# Shaping a minibinder against a DUF934 protein

The target is a DUF934 domain-containing protein, and the sequence used here may represent just one domain of it.

Target sequence: MSVIVTDKGFAADDWPGAIASLEALEDGAEAVDLTNTDDPARLGNRLEQLGLIRIAFPSFSDGRGFTLAKRLRRMGYRGRLRAHGPLIADQYAMARRSGFDEVEIPDDLAARQPEDQWLFRADWQNHDYQSQLKR

Starting minibinder, 69 residues: SEEETRKEYIELFKKRFKKYGFSDEELEKRAIEFMLDYTGSPEDAYEMVKDFNEEEMKALVRLEKLKRQ

In silico complex, binder last:
């Protein structure tokens, strides 16, 4: 089981269907799972049709998913972008600033870092010194 | 050149993270590890480290300490 983290705290996963790997992705699918080493160019025109892209984080120390998220946004992806794995609350602001809309964590991690630790980081835009200077 | 960009990246990383008590040798090691673990290129690493706010920098320091335990 897992928990979805947004700027509003913890929520249940509201995505209604299965999320297929890139290798198993069928025409018309609305959601895809990427590994943190998948090449997003392989999505091709499907990028415009996807409503959810979920990127696997194998551990909190492997940050390649943050770079992949930035690439997807530069390629024009405007749907939901989810980081999935054992991220810790300290990484939430970085996830948001990399382009993720939400983070999916396992239940045991949610129990160890409860909602208020994640909400403390939910003010990510106000802590962005470079972004604030460019407003 | 790529080598020149790599040097600039390492210097930026050292400048921003020196205040957390690491030696120059450790900072150089950590800069290379961050580049490999997060980006795979010195250009992407430079842009990411340039954009970090203080909370993100502290998070990376904490993550490095956890990895050493």
């Amino acid at each position: 089981m897992s928990v979805i983290v947004t700027d509003k705290g913890f929520a249940a996963d509201d995505w209604p269907g299965a999320i297929a790997s890139l290798e198993a992705l069928e025409d018309g699918a609305e959601a895809v799972d990427l590994t943190n080493t998948d090449d997003p160019a392989r999505l091709g025109n499907r990028l415009e049709q996807l409503g959810l892209i979920r990127i696997a984080f194998p551990s909190f120390s492997d940050g390649r998913g943050f770079t992949l998220a930035k690439r997807l946004r530069r390629m024009g992806y405007r749907g939901r972008l989810r980081a999935h794995g054992p991220l810790i609350a300290d990484q939430y602001a970085m996830a948001r600033r990399s382009g993720f809309d939400e983070v999916e964590i396992p239940d045991d991690l949610a129990a160890r870092q409860p909602e208020d630790q994640w909400l403390f980081r939910a003010d990510w835009q106000n802590h962005d010194y470079q972004s604030q200077l460019k407003r | 050149s790529e080598e020149e960009t790599r040097k600039e990246y390492i210097e930026l990383f050292k400048k921003r993270f020196k205040k957390y008590g690491f030696s120059d040798e450790e900072l150089e090691k950590r800069a290379i590890e961050f580049m490999l673990d997060y980006t795979g290129s010195p250009e992407d690493a430079y842009e990411m480290v340039k954009d970090f706010n203080e909370e993100e920098m502290k998070a990376l320091v904490r993550l490095e300490k956890l990895k050493r335990q």

The site on the target spans helices and loops. It includes hydrophobic side chains (F60, F66, I88, M94), basic ones (K70, R74, R97, R121) and acidic ones (D62, D90, D128). All structures and binding changes described here are computed, and none is measured. Each mutant is compared with the parent, meaning the best design so far. The first parent cannot be placed on the target with confidence.

## The binder's helices and the loop at position 23

Now, when it comes to L63→S and K67→L, both in binder helix 4, predicted binding gets worse. One swap removes a hydrophobic side chain, and the other puts one in place of a positive charge. Neither design has a reliable pose, so contacts cannot tell us which swap is responsible.

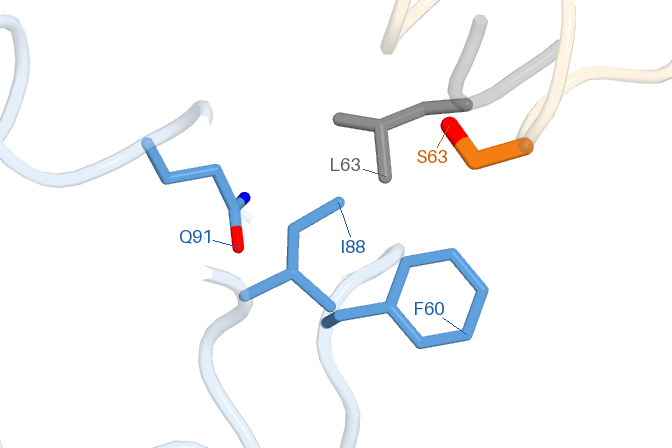
The L63→S swap near target F60, I88 and Q91, with the old side chain in gray, the new one in orange and target residues in blue. These views use one predicted model apiece and draw its polar contacts as dashes; the text goes by what most predictions agree on, which may be fewer bonds.

Computed affinity following D37→Y, in helix 2, turns out lower. A small acid gives way to a bulky aromatic ring, but the binder's placement remains too uncertain to show whether charge or size matters.

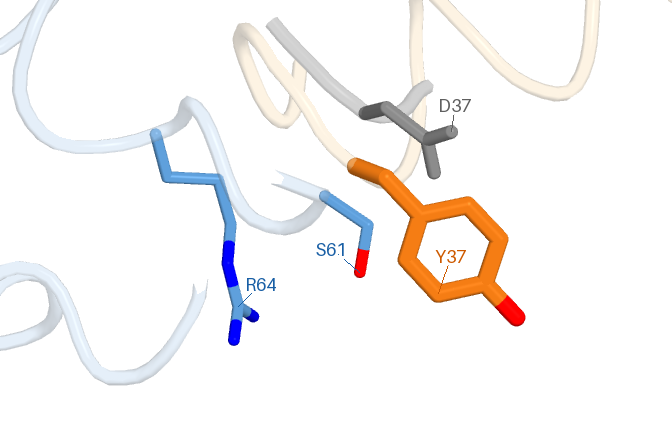
The D37→Y swap, with target S61 and R64.

With D51→E, in helix 3, the binder's predicted hold on the target is about the same. Glutamate keeps the negative charge and adds a methylene group. Such a conservative swap may be easy to accommodate, though there are no trustworthy contacts to check.

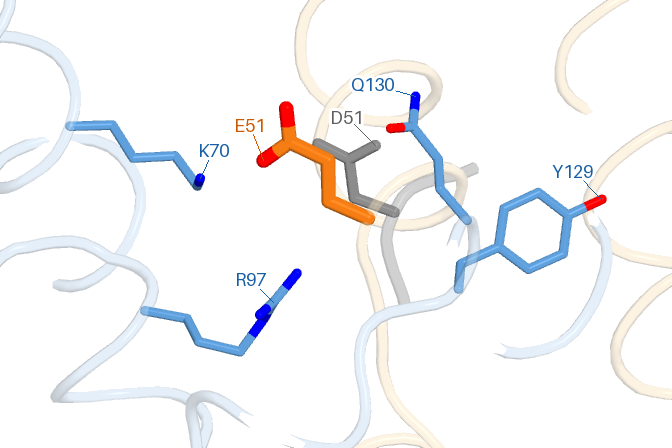
The D51→E swap, with target K70, R97, Y129 and Q130.

When it comes to L66→F, in helix 4, modelled binding stays roughly where it was. The side chain becomes aromatic while remaining hydrophobic, and the pose is still unresolved.

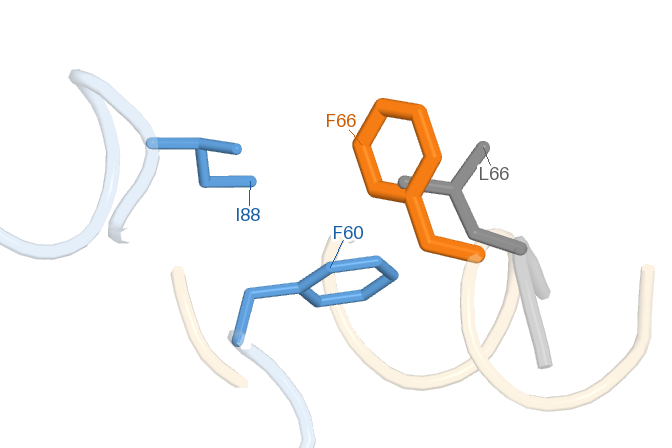
The L66→F swap, with target F60 and I88.

Predicted affinity following Y38→S, in helix 2, turns out lower. Serine keeps a hydroxyl group but lacks the ring and reach of tyrosine. This suggests that the large side chain is useful, although without a settled pose its partners cannot be named.

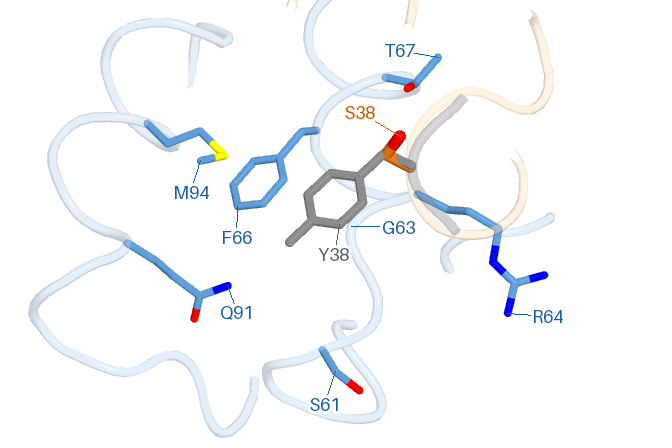
The Y38→S swap among target residues including G63, F66, Q91 and M94.

With E56→N and K67→H, both in helix 4, the modelled hold loosens. Each swap trades a charged side chain for a neutral or mostly neutral one. The binding geometry is again uncertain, and their effects cannot be separated.

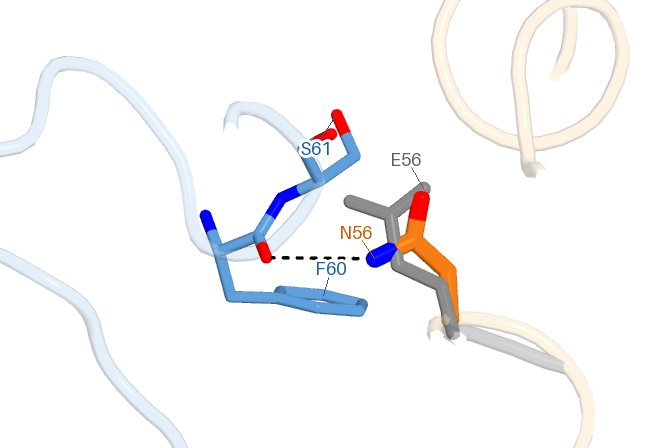
The E56→N swap near target F60 and S61, with the old binder laid onto the new pose.

As for D51→R, in helix 3, predicted binding gets worse. No dependable contacts explain the loss, but the comparison with glutamate is instructive. Keeping the charge is tolerated and reversing it is not, so position 51 appears to prefer an acid.

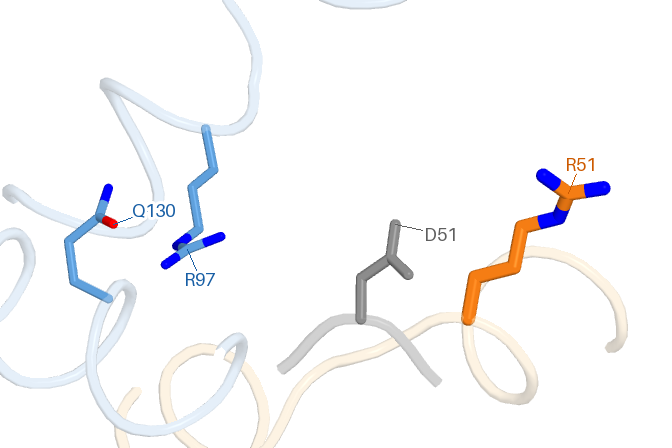
The D51→R swap, with target R97 and Q130.

Computed affinity following S23→K, in a binder loop, turns out far higher. The binder now takes a confident pose, yet K23 makes no lasting contact with the target. Lysine might act indirectly, through loop shape or overall charge, but its contacts do not explain the gain. This mutant becomes the parent.

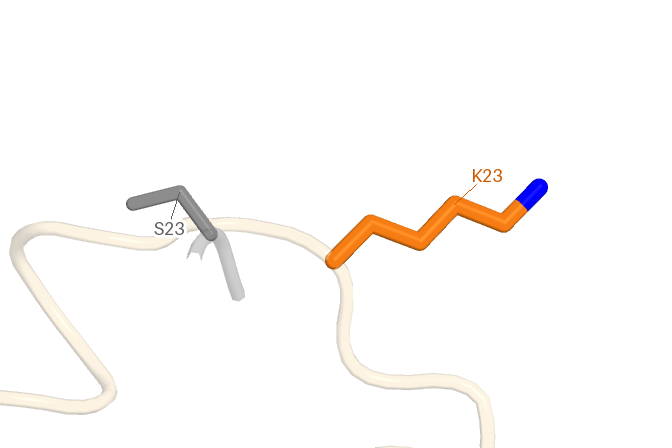
The S23→K swap, with the old binder laid onto the new pose and no target residue near enough to draw.

## The patch around target K70 and R97

With D51→N in helix 3 and L66→Q in helix 4, the predicted hold loosens. In the parent, D51 forms a salt bridge with target K70 and a backbone hydrogen bond to target R97. Neutral asparagine keeps the hydrogen bond but loses the bridge. At position 66, glutamine still rests against target F60, though a polar amide suits that ring less well than leucine does.

Either swap could be responsible. Both readings fit the earlier mutants, in which position 51 accepts another acid and position 66 another hydrophobic residue.

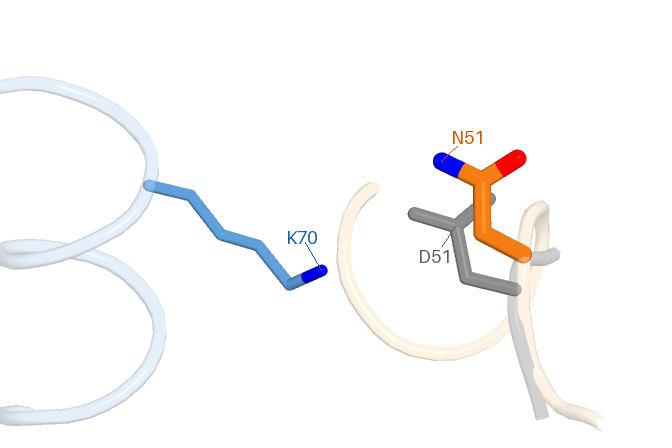
The D51→N swap, with target K70.

When it comes to N53→D, in the loop between helices 3 and 4, modelled binding stays about where it was. Asparagine only grazes target R97, whereas aspartate forms a salt bridge with it. The attraction may be offset by the cost of drawing charged groups out of water. The parent keeps N53.

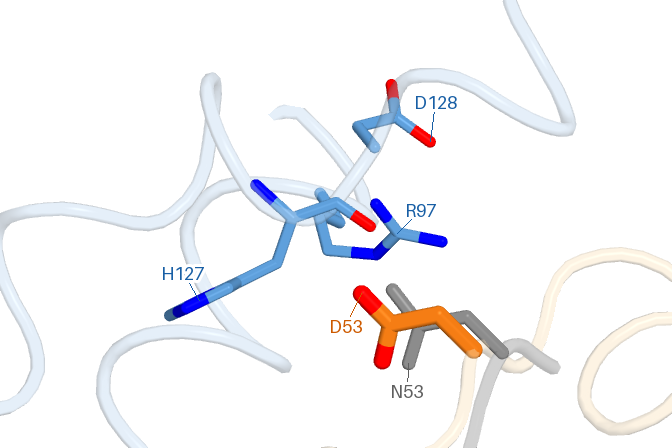
The N53→D swap, with target R97, H127 and D128.

## Helices 2 and 4 and the surface around target Q91

Predicted affinity following A31→L, in helix 2, turns out higher. Neither side chain makes steady contact with the target, but elsewhere binder D44 gains a hydrogen bond to target T67. The larger leucine may improve packing within the binder and so adjust how helix 3 meets the site. The swap joins S23→K in the parent.

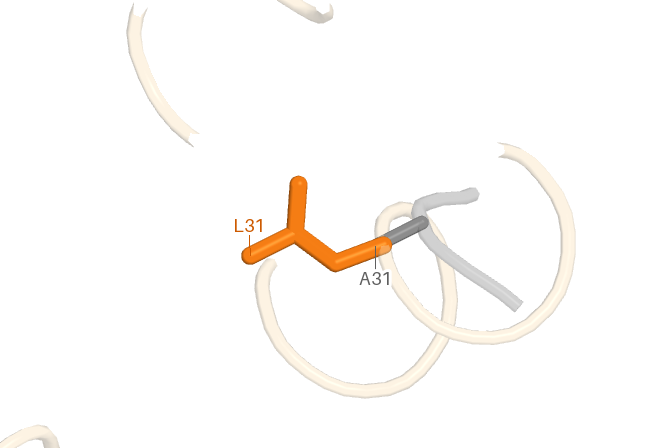
The A31→L swap, with no target residue near enough to draw.

With E28→K, also in helix 2, the computed hold is essentially unchanged. Neither glutamate nor lysine engages the target, which may be why even a charge reversal matters so little. The swap is not kept.

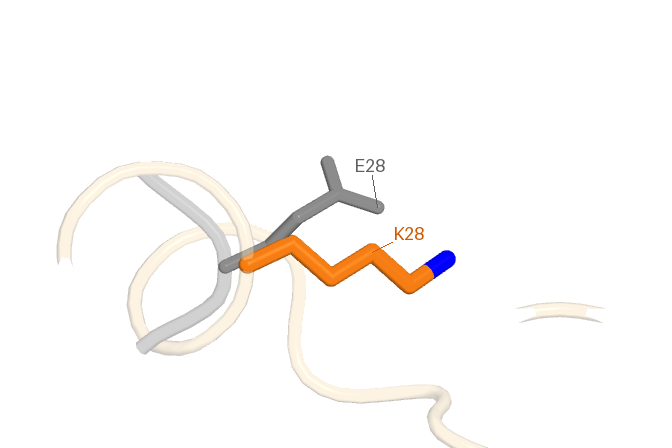
The E28→K swap, with no target residue close enough to show.

Now, when it comes to Y38→N in helix 2 and R62→S in helix 4, predicted binding gets far worse. The parent's Y38 lies against target S61, D62, G63 and F66. Its backbone hydrogen-bonds to the backbone of target G63 and R64, and it also hydrogen-bonds to target Q91. Binder R62, meanwhile, forms a salt bridge with target D90.

The mutant has no reliable pose at all. Asparagine cannot supply a broad aromatic surface, and serine cannot supply a positive charge, so either loss or both may unseat the binder.

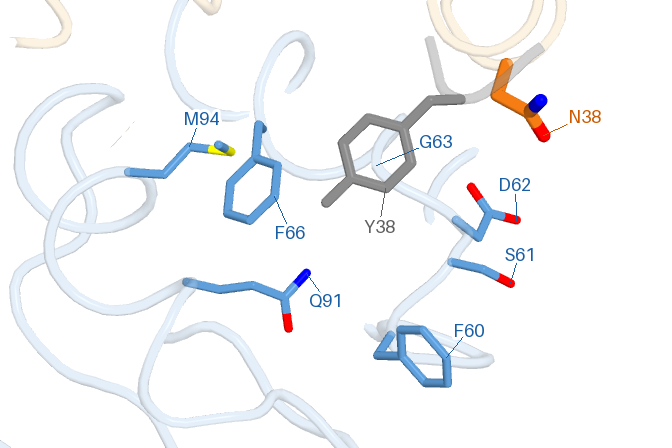
The Y38→N swap, with the mutant laid onto the parent's pose near target residues including S61, G63, F66 and Q91.

Modelled affinity following Y38→L in helix 2 and E55→S in helix 4 turns out far lower. Leucine touches target G63 and M94, but the hydrogen bonds made by Y38 are gone. S55 brushes target F120, whereas the parent's E55 has no steady partner.

The whole pose also shifts. Binder D44 trades its hydrogen bond to target T67 for a salt bridge with target R74, binder E47 loses its bridge to that arginine, and binder M48 leaves target F66. Binder D51 gains a salt bridge with target R97 and binder E56 settles against target A93, apparently without making up the loss. The two swaps are not separated here, but every mutant lacking Y38 fares worse, including the lone serine swap, which points to tyrosine as an anchor.

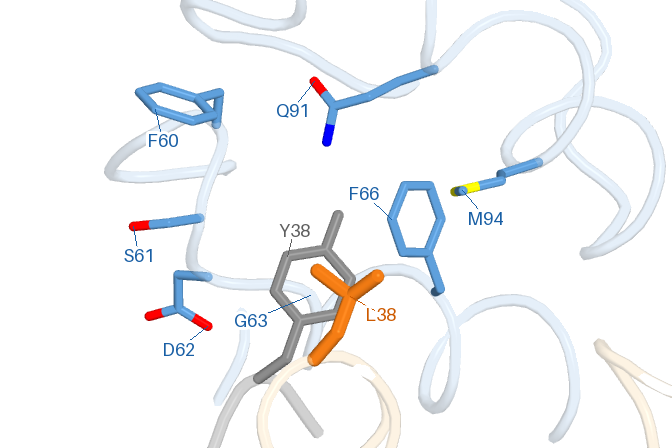
The Y38→L swap among target residues including G63, F66, Q91 and M94.

With L63→Y, in helix 4, the predicted hold loosens sharply. Leucine nestles against target F60, I88 and Q91. Tyrosine instead lies against target D90, Q91 and M94 and hydrogen-bonds to the backbone of that aspartate. The longer ring probably fits poorly beside target F60 and I88, and its new bond seems a poor exchange for that hydrophobic packing. The earlier mutant carrying serine here is consistent with a need for such packing.

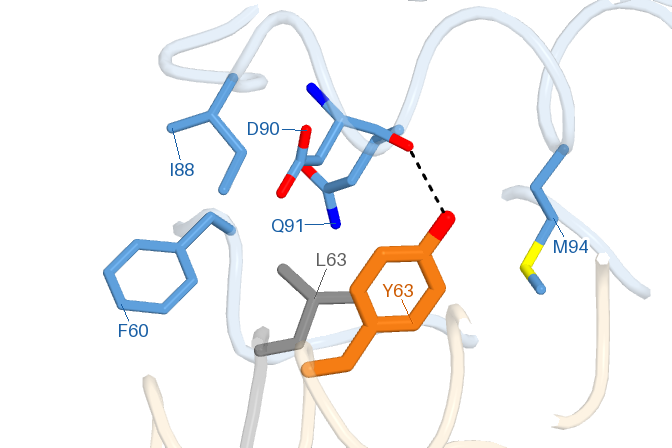
The L63→Y swap, with target F60, I88, D90, Q91 and M94.

## The edge by target R97 and D128

As for N53→G, in the loop before helix 4, computed binding stays about where it was. Glycine gives up the faint contact with target R97, while binder D51 comes to lie against that arginine. As the aspartate mutant also suggests, the asparagine seems to contribute little. The parent is retained.

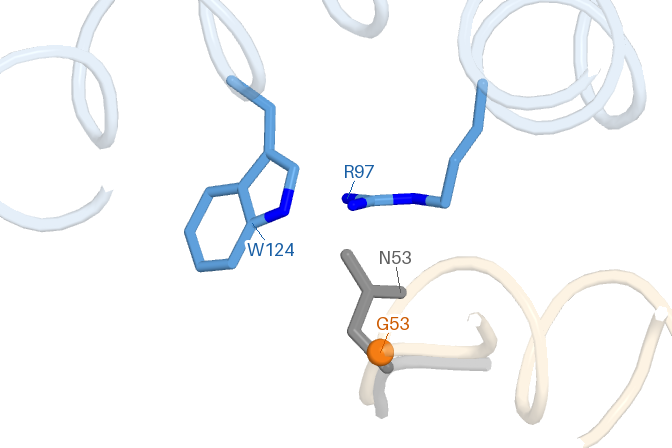
The N53→G swap, with target R97 and W124.

Predicted affinity following N53→Q in that loop and E54→Q at the start of helix 4 turns out higher. The longer Q53 packs against target R97, which asparagine only skims. The parent's E54 sits near target D128, a like charge, whereas neutral Q54 has no steady target contact. Elsewhere, binder D51 loses its backbone hydrogen bond to target R97. Better packing, relief of repulsion or both could explain the gain, and the swaps are kept together.

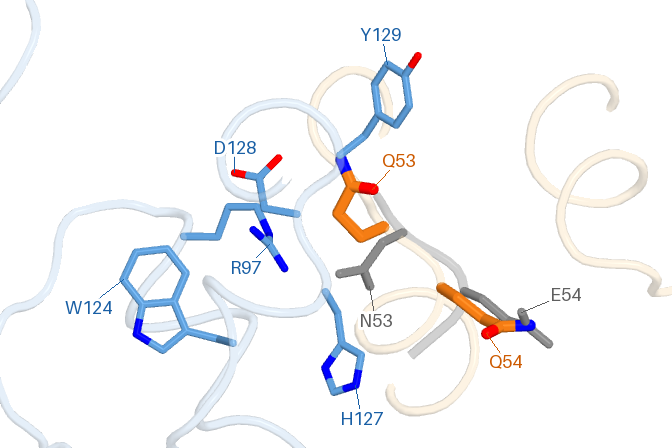
The N53→Q and E54→Q swaps, with target R97, W124, H127, D128 and Y129.

## The whole interface

The best design carries S23→K, A31→L, N53→Q and E54→Q. It is predicted to bind far better than the starting design, and its interface is modelled with confidence.

Final sequence: SEEETRKEYIELFKKRFKKYGFKDEELEKRLIEFMLDYTGSPEDAYEMVKDFQQEEMKALVRLEKLKRQ

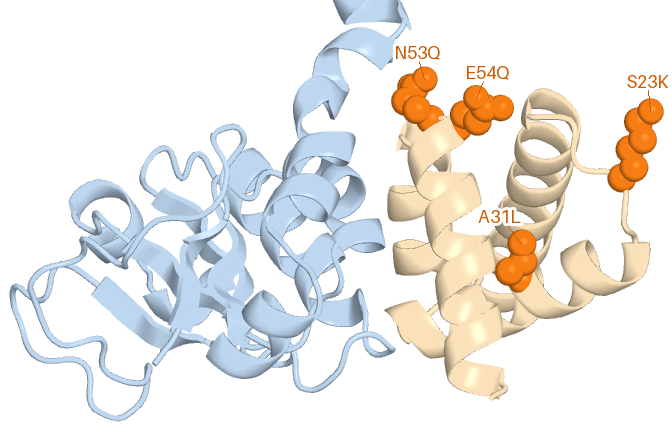
The final complex, with the target in pale blue, the binder in pale orange and side chains that differ from the start as orange spheres.

The predictions favor a tyrosine at binder position 38, where it can pack against target residues 61 to 63 and F66 while hydrogen-bonding to target Q91. They favor leucine at 63, against target F60 and I88, and probably a hydrophobic side chain at 66. Binder M48 and F52 add nonpolar packing around target M94, though neither is tested by a swap.

Around these contacts, the modelled interface pairs opposite charges. Binder E47, D51, E55 and E56 meet target R74, K70, R121 and R97, respectively, and binder R62 meets target D90. Among these, the evidence for an acid at 51 is the most direct. Glutamines at 53 and 54 are favored as a pair, and K23 and L31 each help without steadily touching the target.

The predictions argue against shrinking binder Y38, putting tyrosine at 37 or 63, or reversing the charge at 51. They also suggest caution over removing the charge at 62 or leaving an acid beside target D128. Above all, they favor preserving the packing at binder positions 38 and 63 over trading it for new polar contacts.